# Recognizing a bacterial DnaT-like ssDNA-binding protein

The site on this bacterial DnaT-like ssDNA-binding protein posed a problem of mixed chemistry. Aromatic and aliphatic side chains on its helices lay beside charged groups and loops with exposed backbone. A partner had to cover the nonpolar surface while satisfying the polar atoms around it.

Target sequence: MPLIVETGQGIPNADSYVSLEDGRALAAKYGLELPEDDTAAEAALRNDAVYVGLFESQMCGRRVSANQALAFPRTGIDLHGFPQPSNVIPSLVIQAQVMA

Starting minibinder, 83 residues: SNFNLREFLLRVPKGNEADQRREFRQQIRELRREKREVRREVAESSGSDRERAERLLEVVEDEIRVLEGFFEIIFGESPYANQ

Structure prediction before any mutation:
């Protein structure tokens, strides 16, 4: 099953912040290896996306859509003192998913 | 770096914000210490050893950025406030 990637739209059935291809490239940067089987790698990425939202109940702001499946995108968050656009996934979120 | 984000997030106590802040700040300090050590290794190395250290430095910098970001999103302030 291919990943349904959340890029900032508040997608109701998204299950990842990153595509399989980009996820493999970023994992390689960190010296990590996703499973060689694409189905297994996609399952790992879906699981990792859940851990990115582990503290969602305490996060500032709120999801941009009540129906969205993942904790991001959000409205009302600041990074380094700057408000973040509500239609963008911060790069640190993608990095966190792959690190998990 | 032996940092594992999943294990760290699962270890952070739920329901006690002061303890949560302390855990995040402690982990960030440990990673910043590792960053300093790796920067020294880059400066002292050459060839393939330097390339390996540079890759490790990138990883550690990303780990710090992720934790700093999570801290600010969760607690609404810089992890370095009042330091």
């Amino acid at each position: 099953m291919p990943l349904i990637v959340e890029t900032g739209q508040g997608i109701p059935n998204a299950d990842s912040y990153v595509s399989l291809e980009d996820g493999r490239a970023l994992a390689a940067k960190y010296g990590l290896e996703l499973p060689e089987d694409d189905t297994a790698a996609e399952a790992a990425l879906r699981n990792d996306a859940v851990y990115v939202g582990l503290f969602e109940s305490q996060m500032c702001g709120r999801r941009v859509s009540a129906n969205q499946a993942l904790a991001f995108p959000r409205t009302g968050i600041d990074l380094h003192g700057f408000p973040q656009p509500s239609n963008v996934i911060p790069s640190l979120v993608i990095q966190a998913q792959v690190m998990a | 770096s032996n940092f594992n984000l999943r294990e760290f997030l699962l270890r952070v106590p739920k329901g006690n914000e002061a303890d949560q802040r302390r855990e995040f700040r402690q982990q960030i300090r440990e990673l910043r210490r590792e960053k300093r050590e790796v920067r020294r290794e880059v400066a002292e190395s050459s060839g393939s050893d330097r390339e390996r250290a540079e890759r490790l430095l990138e990883v550690v910098e990303d780990e710090i950025r992720v934790l700093e970001g999570f801290f600010e999103i969760i607690f609404g302030e810089s992890p370095y406030a009042n330091q």

Each mutant was made from the best design so far, called the reference, and compared with it. All structures and binding outcomes here were computed by a model, and none was measured.

## Helix 3 against the target's aromatic rings

E63L+I74Y was predicted to bind much more weakly than the starting design. Binder Leu63 kept the contact that glutamate had made with target Met99. Binder Ile74 had rested on target Phe55 and Gln58, whereas tyrosine reached Gln58 and Met59. Binder Leu9 and Val12 also left target Phe55, although Leu10 gained it, and Gln20 lost its hydrogen bond to target Gln58. The larger ring may have disturbed the packing around that phenylalanine.

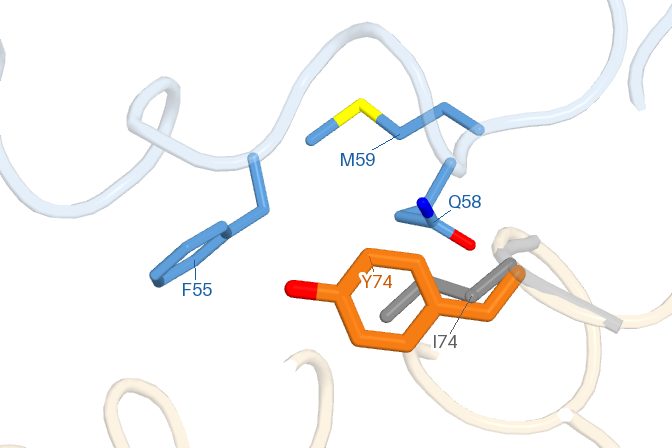
I74Y beside target Phe55, Gln58 and Met59, with the old side chain gray, the new one orange and target residues blue. Throughout, dashed lines are the polar contacts of just the one model drawn; the text goes by what most predictions agree on, which may be fewer bonds.

L5V+D62I was predicted to diminish binding sharply. Binder Leu5 had covered target Ala96 and Met99, but the shorter valine only grazed Ala96. Binder Asp62 had formed a salt bridge with target Lys29 and a hydrogen bond with Tyr30. Isoleucine lay against target Tyr30, Gln95 and Met99 but could make neither bond, and binder Val66 lost the latter two residues. Either edit could have been costly, and the starting design remained the reference.

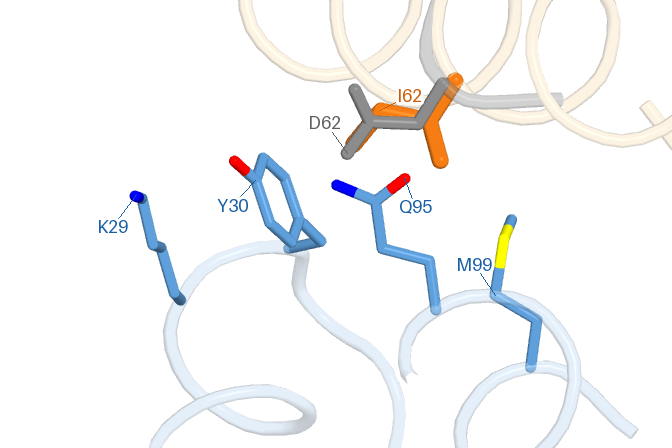
D62I among target Lys29, Tyr30, Gln95 and Met99.

## The nonpolar face around target Tyr51 and Phe55

P13I+F70L was predicted to bind more tightly and became the reference. Binder Pro13 had no persistent contact, whereas isoleucine settled on target Leu54 and Phe55. Binder Phe70 had touched target Val52, Leu92 and Ala96, and leucine retained only Leu92. The new hydrophobic cover from helix 1, perhaps helped by removing a helix-disrupting proline, offered a plausible explanation, but neither edit was tested alone.

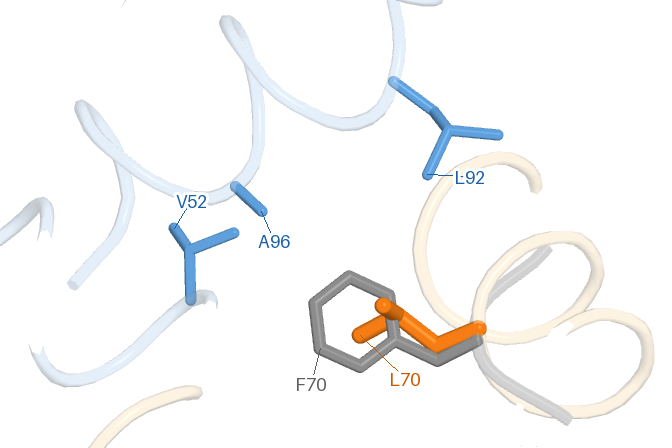
F70L near target Val52, Leu92 and Ala96.

L10V+Q27S was predicted to improve binding further, and both edits were carried forward. Binder Val10 lay on target Tyr51, as leucine had, while binder position 27 had no lasting contact before or after. The contacts did not explain the gain.

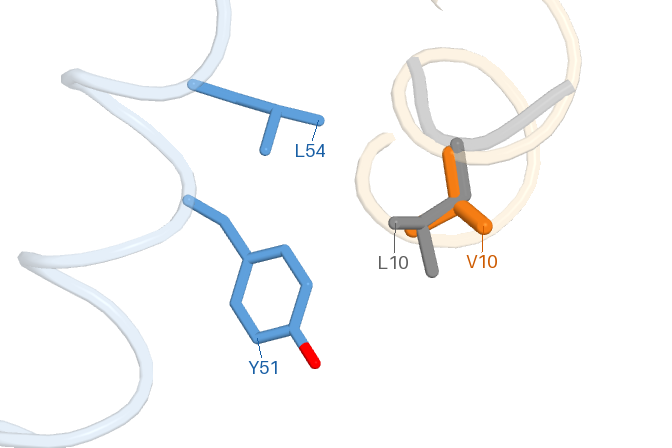
L10V beside target Tyr51 and Leu54.

## Helix 3 and the flank at binder position 6

V66D+E72G was predicted to impair binding severely, and the model could not place the mutant reliably. Binder Val66 had nestled among target Leu92, Gln95, Ala96 and Met99, a largely nonpolar setting where a carboxylate would be expensive to bury. Binder Glu72 had lain along target Asp78 and Leu79 and hydrogen-bonded to the backbone of His80 and Gly81. Glycine offered no side chain for these interactions and probably loosened the helix as well.

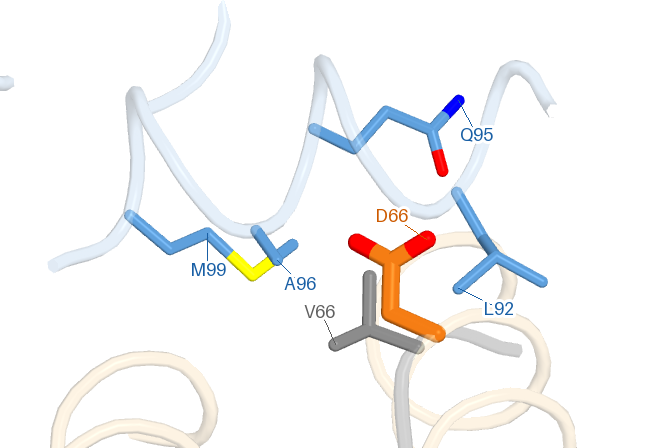
V66D laid onto the reference pose, with target Leu92, Gln95, Ala96 and Met99.

R6F+I73Y was predicted to bind far more weakly, again without a trustworthy pose. In the reference, binder Arg6 paired with target Asp48 and lay against Tyr51 and Ala100, and phenylalanine could not reproduce that salt bridge. Binder Ile73 had filled a pocket of target Met59, Phe72, Ile77 and Leu79, with a backbone hydrogen bond to Cys60. Tyrosine may have been too large or polar for it.

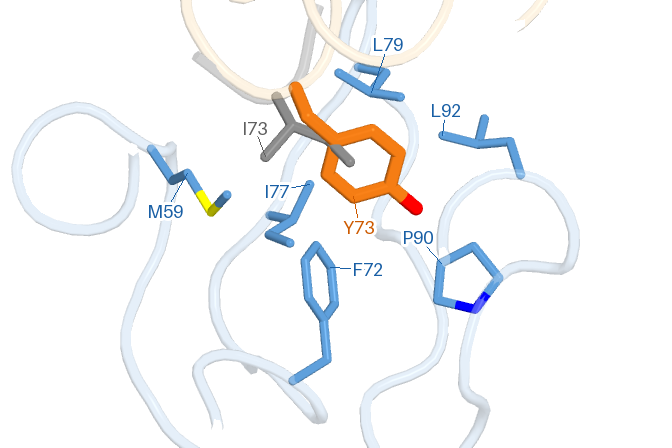
I73Y with target Met59, Phe72, Ile77, Leu79, Pro90 and Leu92.

A large drop in binding was predicted for R6W+I74F. Binder Trp6 gave up the salt bridge to target Asp48 and rested on Tyr51 and Phe55. Binder Phe74 kept isoleucine's contact with target Phe55 and added Gln58 and Met59. Meanwhile binder Val10, Val12 and Ile13 lost target Tyr51, Phe55 and Leu54, respectively, suggesting that the new rings displaced existing packing.

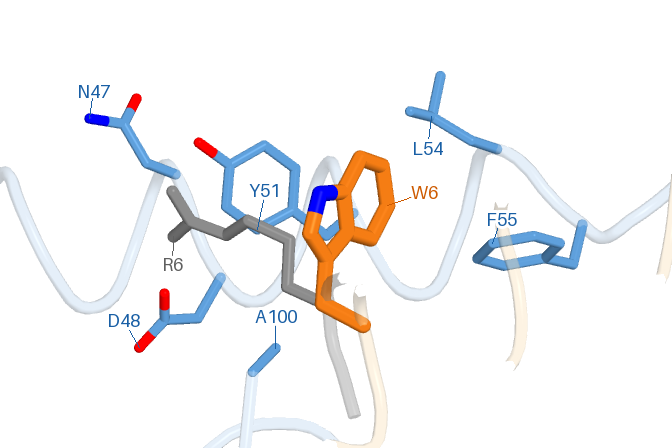
R6W near target Asp48, Tyr51, Leu54, Phe55 and Ala100.

D62S+E72K was predicted to diminish binding greatly. Binder Ser62 still touched target Tyr30, but it exchanged aspartate's bonds to Lys29 and Tyr30 for a hydrogen bond to Gln95. Binder Lys72 stayed against target Asp78 and Leu79 yet lost the backbone bonds to His80 and Gly81. A carboxylate can accept hydrogen bonds from backbone amides and lysine cannot, which may have mattered more than the nearby negative charge of target Asp78.

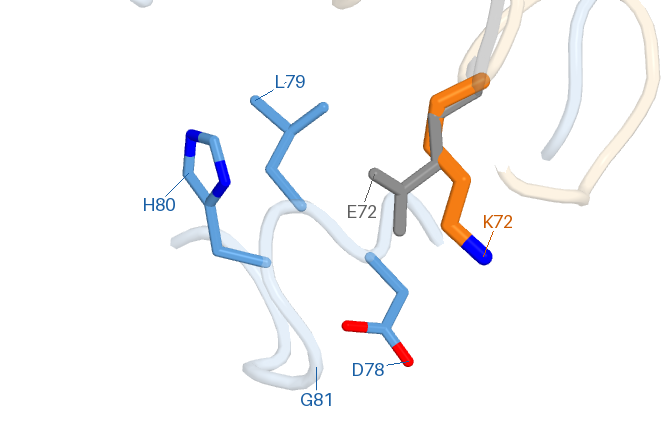
E72K along target Asp78, Leu79, His80 and Gly81.

R6L+L70I was predicted to bind much more weakly, with no dependable pose. Leucine, like the aromatic replacements for binder Arg6, had no charge to offer target Asp48. Binder Leu70 had rested on target Leu92, and isoleucine, branching closer to the backbone, may have fitted there less well. The reference stayed unchanged.

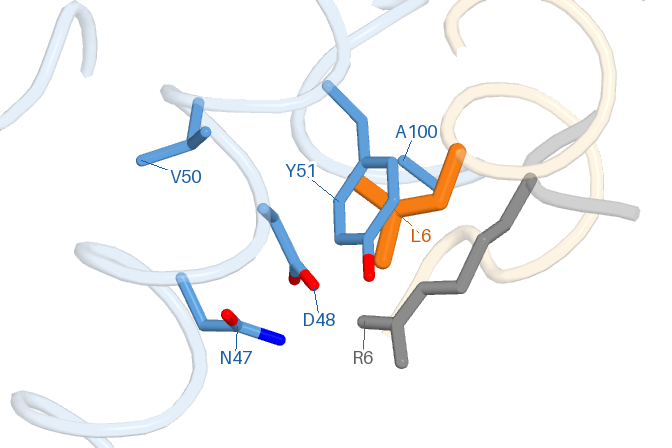
R6L laid onto the reference pose, with target Asn47, Asp48, Val50, Tyr51 and Ala100.

## The polar rim and neighboring nonpolar sites

Q20N+R65L was predicted to impair binding markedly. Binder Asn20 preserved glutamine's hydrogen bond to target Gln58 but no longer reached Phe55. Binder position 65 stayed marginal, with arginine brushing target Leu92 and Gln95 and leucine only Leu92. Despite some new contacts, binder Val10, Val12 and Ile73 lost target Tyr51, Phe55 and Ile77, respectively, so the shorter amide may have accompanied a less favorable overall fit.

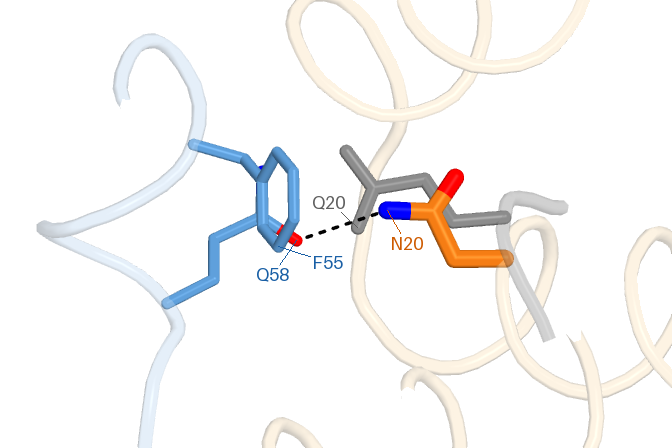
Q20N beside target Phe55 and Gln58.

E63F+I73H was predicted to bind far more weakly, and the binder shifted on the target. Binder Phe63 abandoned target Met99 and only skimmed Tyr30 and Gln95. Binder His73 kept target Met59, Phe72 and the backbone bond to Cys60, but traded Ile77 and Leu79 for Arg74 and Pro85. Binder Gln20, Leu70 and Glu72 also lost packing. A polar ring seemed a poor match for the pocket that isoleucine had filled.

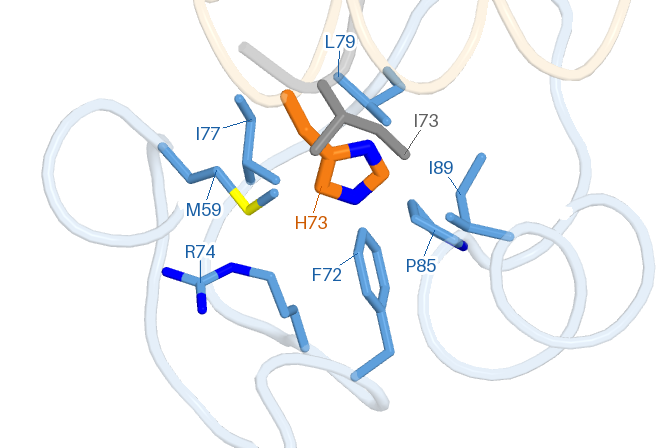
I73H among target Met59, Phe72, Arg74, Ile77, Leu79 and Pro85.

L9F+E58K was predicted to diminish binding substantially. Binder Phe9 extended leucine's contact with target Phe55 to Tyr51. Binder Glu58 had lightly touched target Lys29, whereas lysine made no stable contact, and the salt bridge from binder Asp62 to that target residue disappeared. Reversing the charge may have upset this polar cluster, though the larger ring could also have contributed.

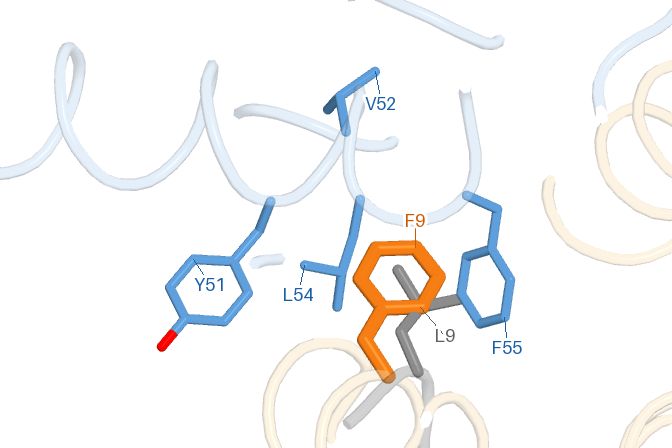
L9F near target Tyr51, Val52, Leu54 and Phe55.

E58D+D62E was predicted to bind much more weakly, although both charges were conserved. Binder Asp58 fell out of touch with target Lys29. The longer binder Glu62 stayed against target Tyr30 but hydrogen-bonded to Gln95, giving up aspartate's bonds to Lys29 and Tyr30. Binder Val66 and Glu72 also lost part of their contacts. The reach of a carboxylate apparently mattered along with its charge.

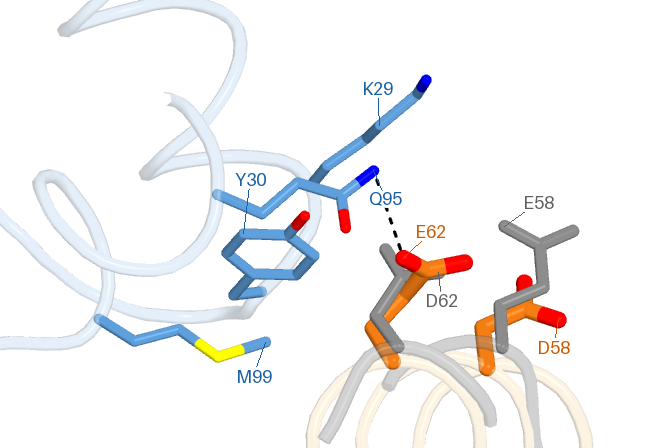
D62E and E58D with target Lys29, Tyr30, Gln95 and Met99.

## The edges of the interface and the target's loops

V12F+E63H was predicted to impair binding strongly. Binder Val12 had lain on target Phe55, but phenylalanine merely grazed Phe55 and Gln58. Binder His63 retained glutamate's contact with target Met99, while binder Glu58 gained a salt bridge to target Lys29 and binder Ile74 reached target Gln58. These changes gave no clear account of the large loss.

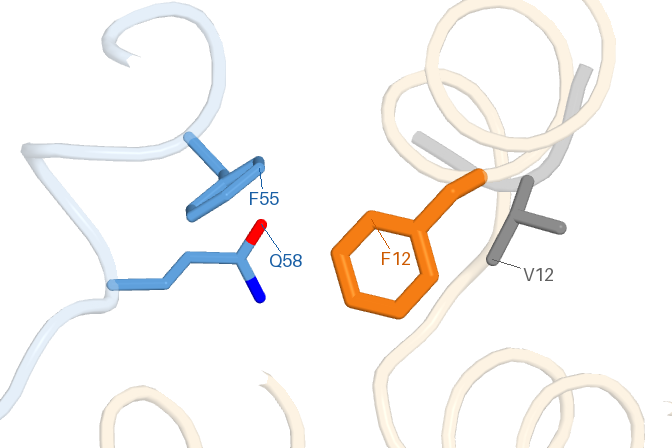
V12F beside target Phe55 and Gln58.

V12A+R65G was predicted to boost binding and became the reference. Binder Ala12 touched target Phe55 only lightly, less than valine had. Binder Gly65 kept a faint contact with target Leu92 and lost arginine's equally faint one with Gln95. No new interaction explained the gain. Small residues may have eased the fit at these edges, consistent with the poorer predictions for mutants carrying Phe12 or Leu65.

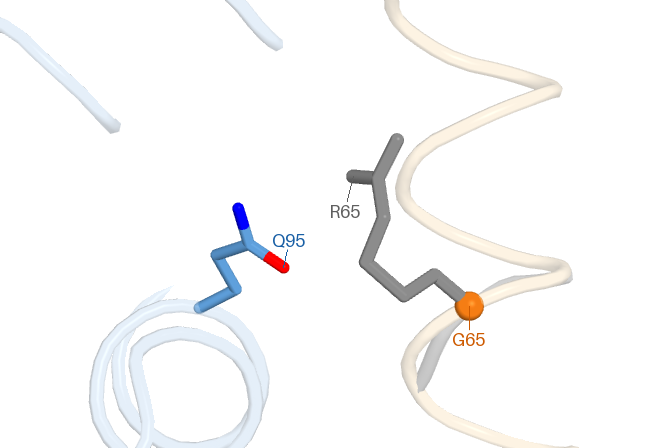
R65G near target Gln95.

I73V+G76F was predicted to bind more weakly and was not kept. Binder Val73 retained target Met59 and the backbone bond to Cys60 but lost Phe72, Ile77 and Leu79. In the binder's loop, Phe76 made fuller contact with target Cys60 than glycine had, while binder Glu72 lost target Asp78. The added surface contact probably did not compensate for an underfilled pocket.

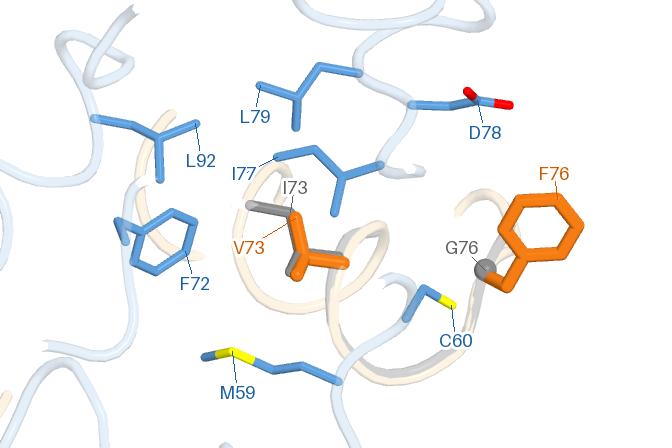
I73V and G76F with target Met59, Cys60, Phe72, Ile77, Asp78 and Leu79.

## What the target asks of a binder

The best design carried L10V+V12A+P13I+Q27S+R65G+F70L. It had a confidently modelled interface and was predicted to bind far more tightly than the starting design.

Final sequence: SNFNLREFLVRAIKGNEADQRREFRQSIRELRREKREVRREVAESSGSDRERAERLLEVVEDEIGVLEGLFEIIFGESPYANQ

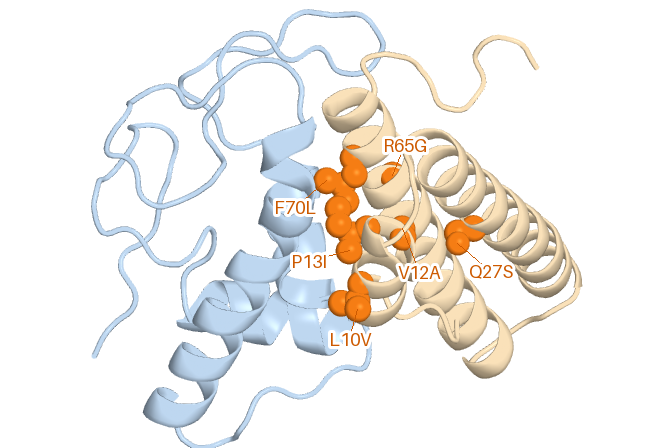
The final complex, with the target pale blue, the binder pale orange and side chains that differ from the start as orange spheres.

Because edits came in pairs, the preferences at single positions remained inferences. The predictions favored mostly aliphatic cover for the target's helices. Binder Leu9, Val10, Ile13 and Ile74, joined by Phe24, covered target Tyr51, Leu54 and Phe55, while binder Leu5, Val66 and Leu70 covered the patch around target Leu92, Ala96 and Met99. Binder Val59 rested on target Tyr30 and binder Glu63 on target Met99. For the target's loop pocket, isoleucine at binder position 73 was favored over a smaller side chain or a ring.

Around this core, the predictions favored polar groups of the appropriate charge and length: binder Arg6 for target Asp48, binder Gln20 for target Gln58 and Phe55, binder Asp62 for target Lys29 and Tyr30, and binder Glu72 for the backbone of target His80 and Gly81. Small residues suited binder positions 12 and 65. The predictions argued against replacing those polar partners, putting a charge at binder position 66, or introducing aromatic bulk, since every mutant that added a ring was predicted to bind more weakly.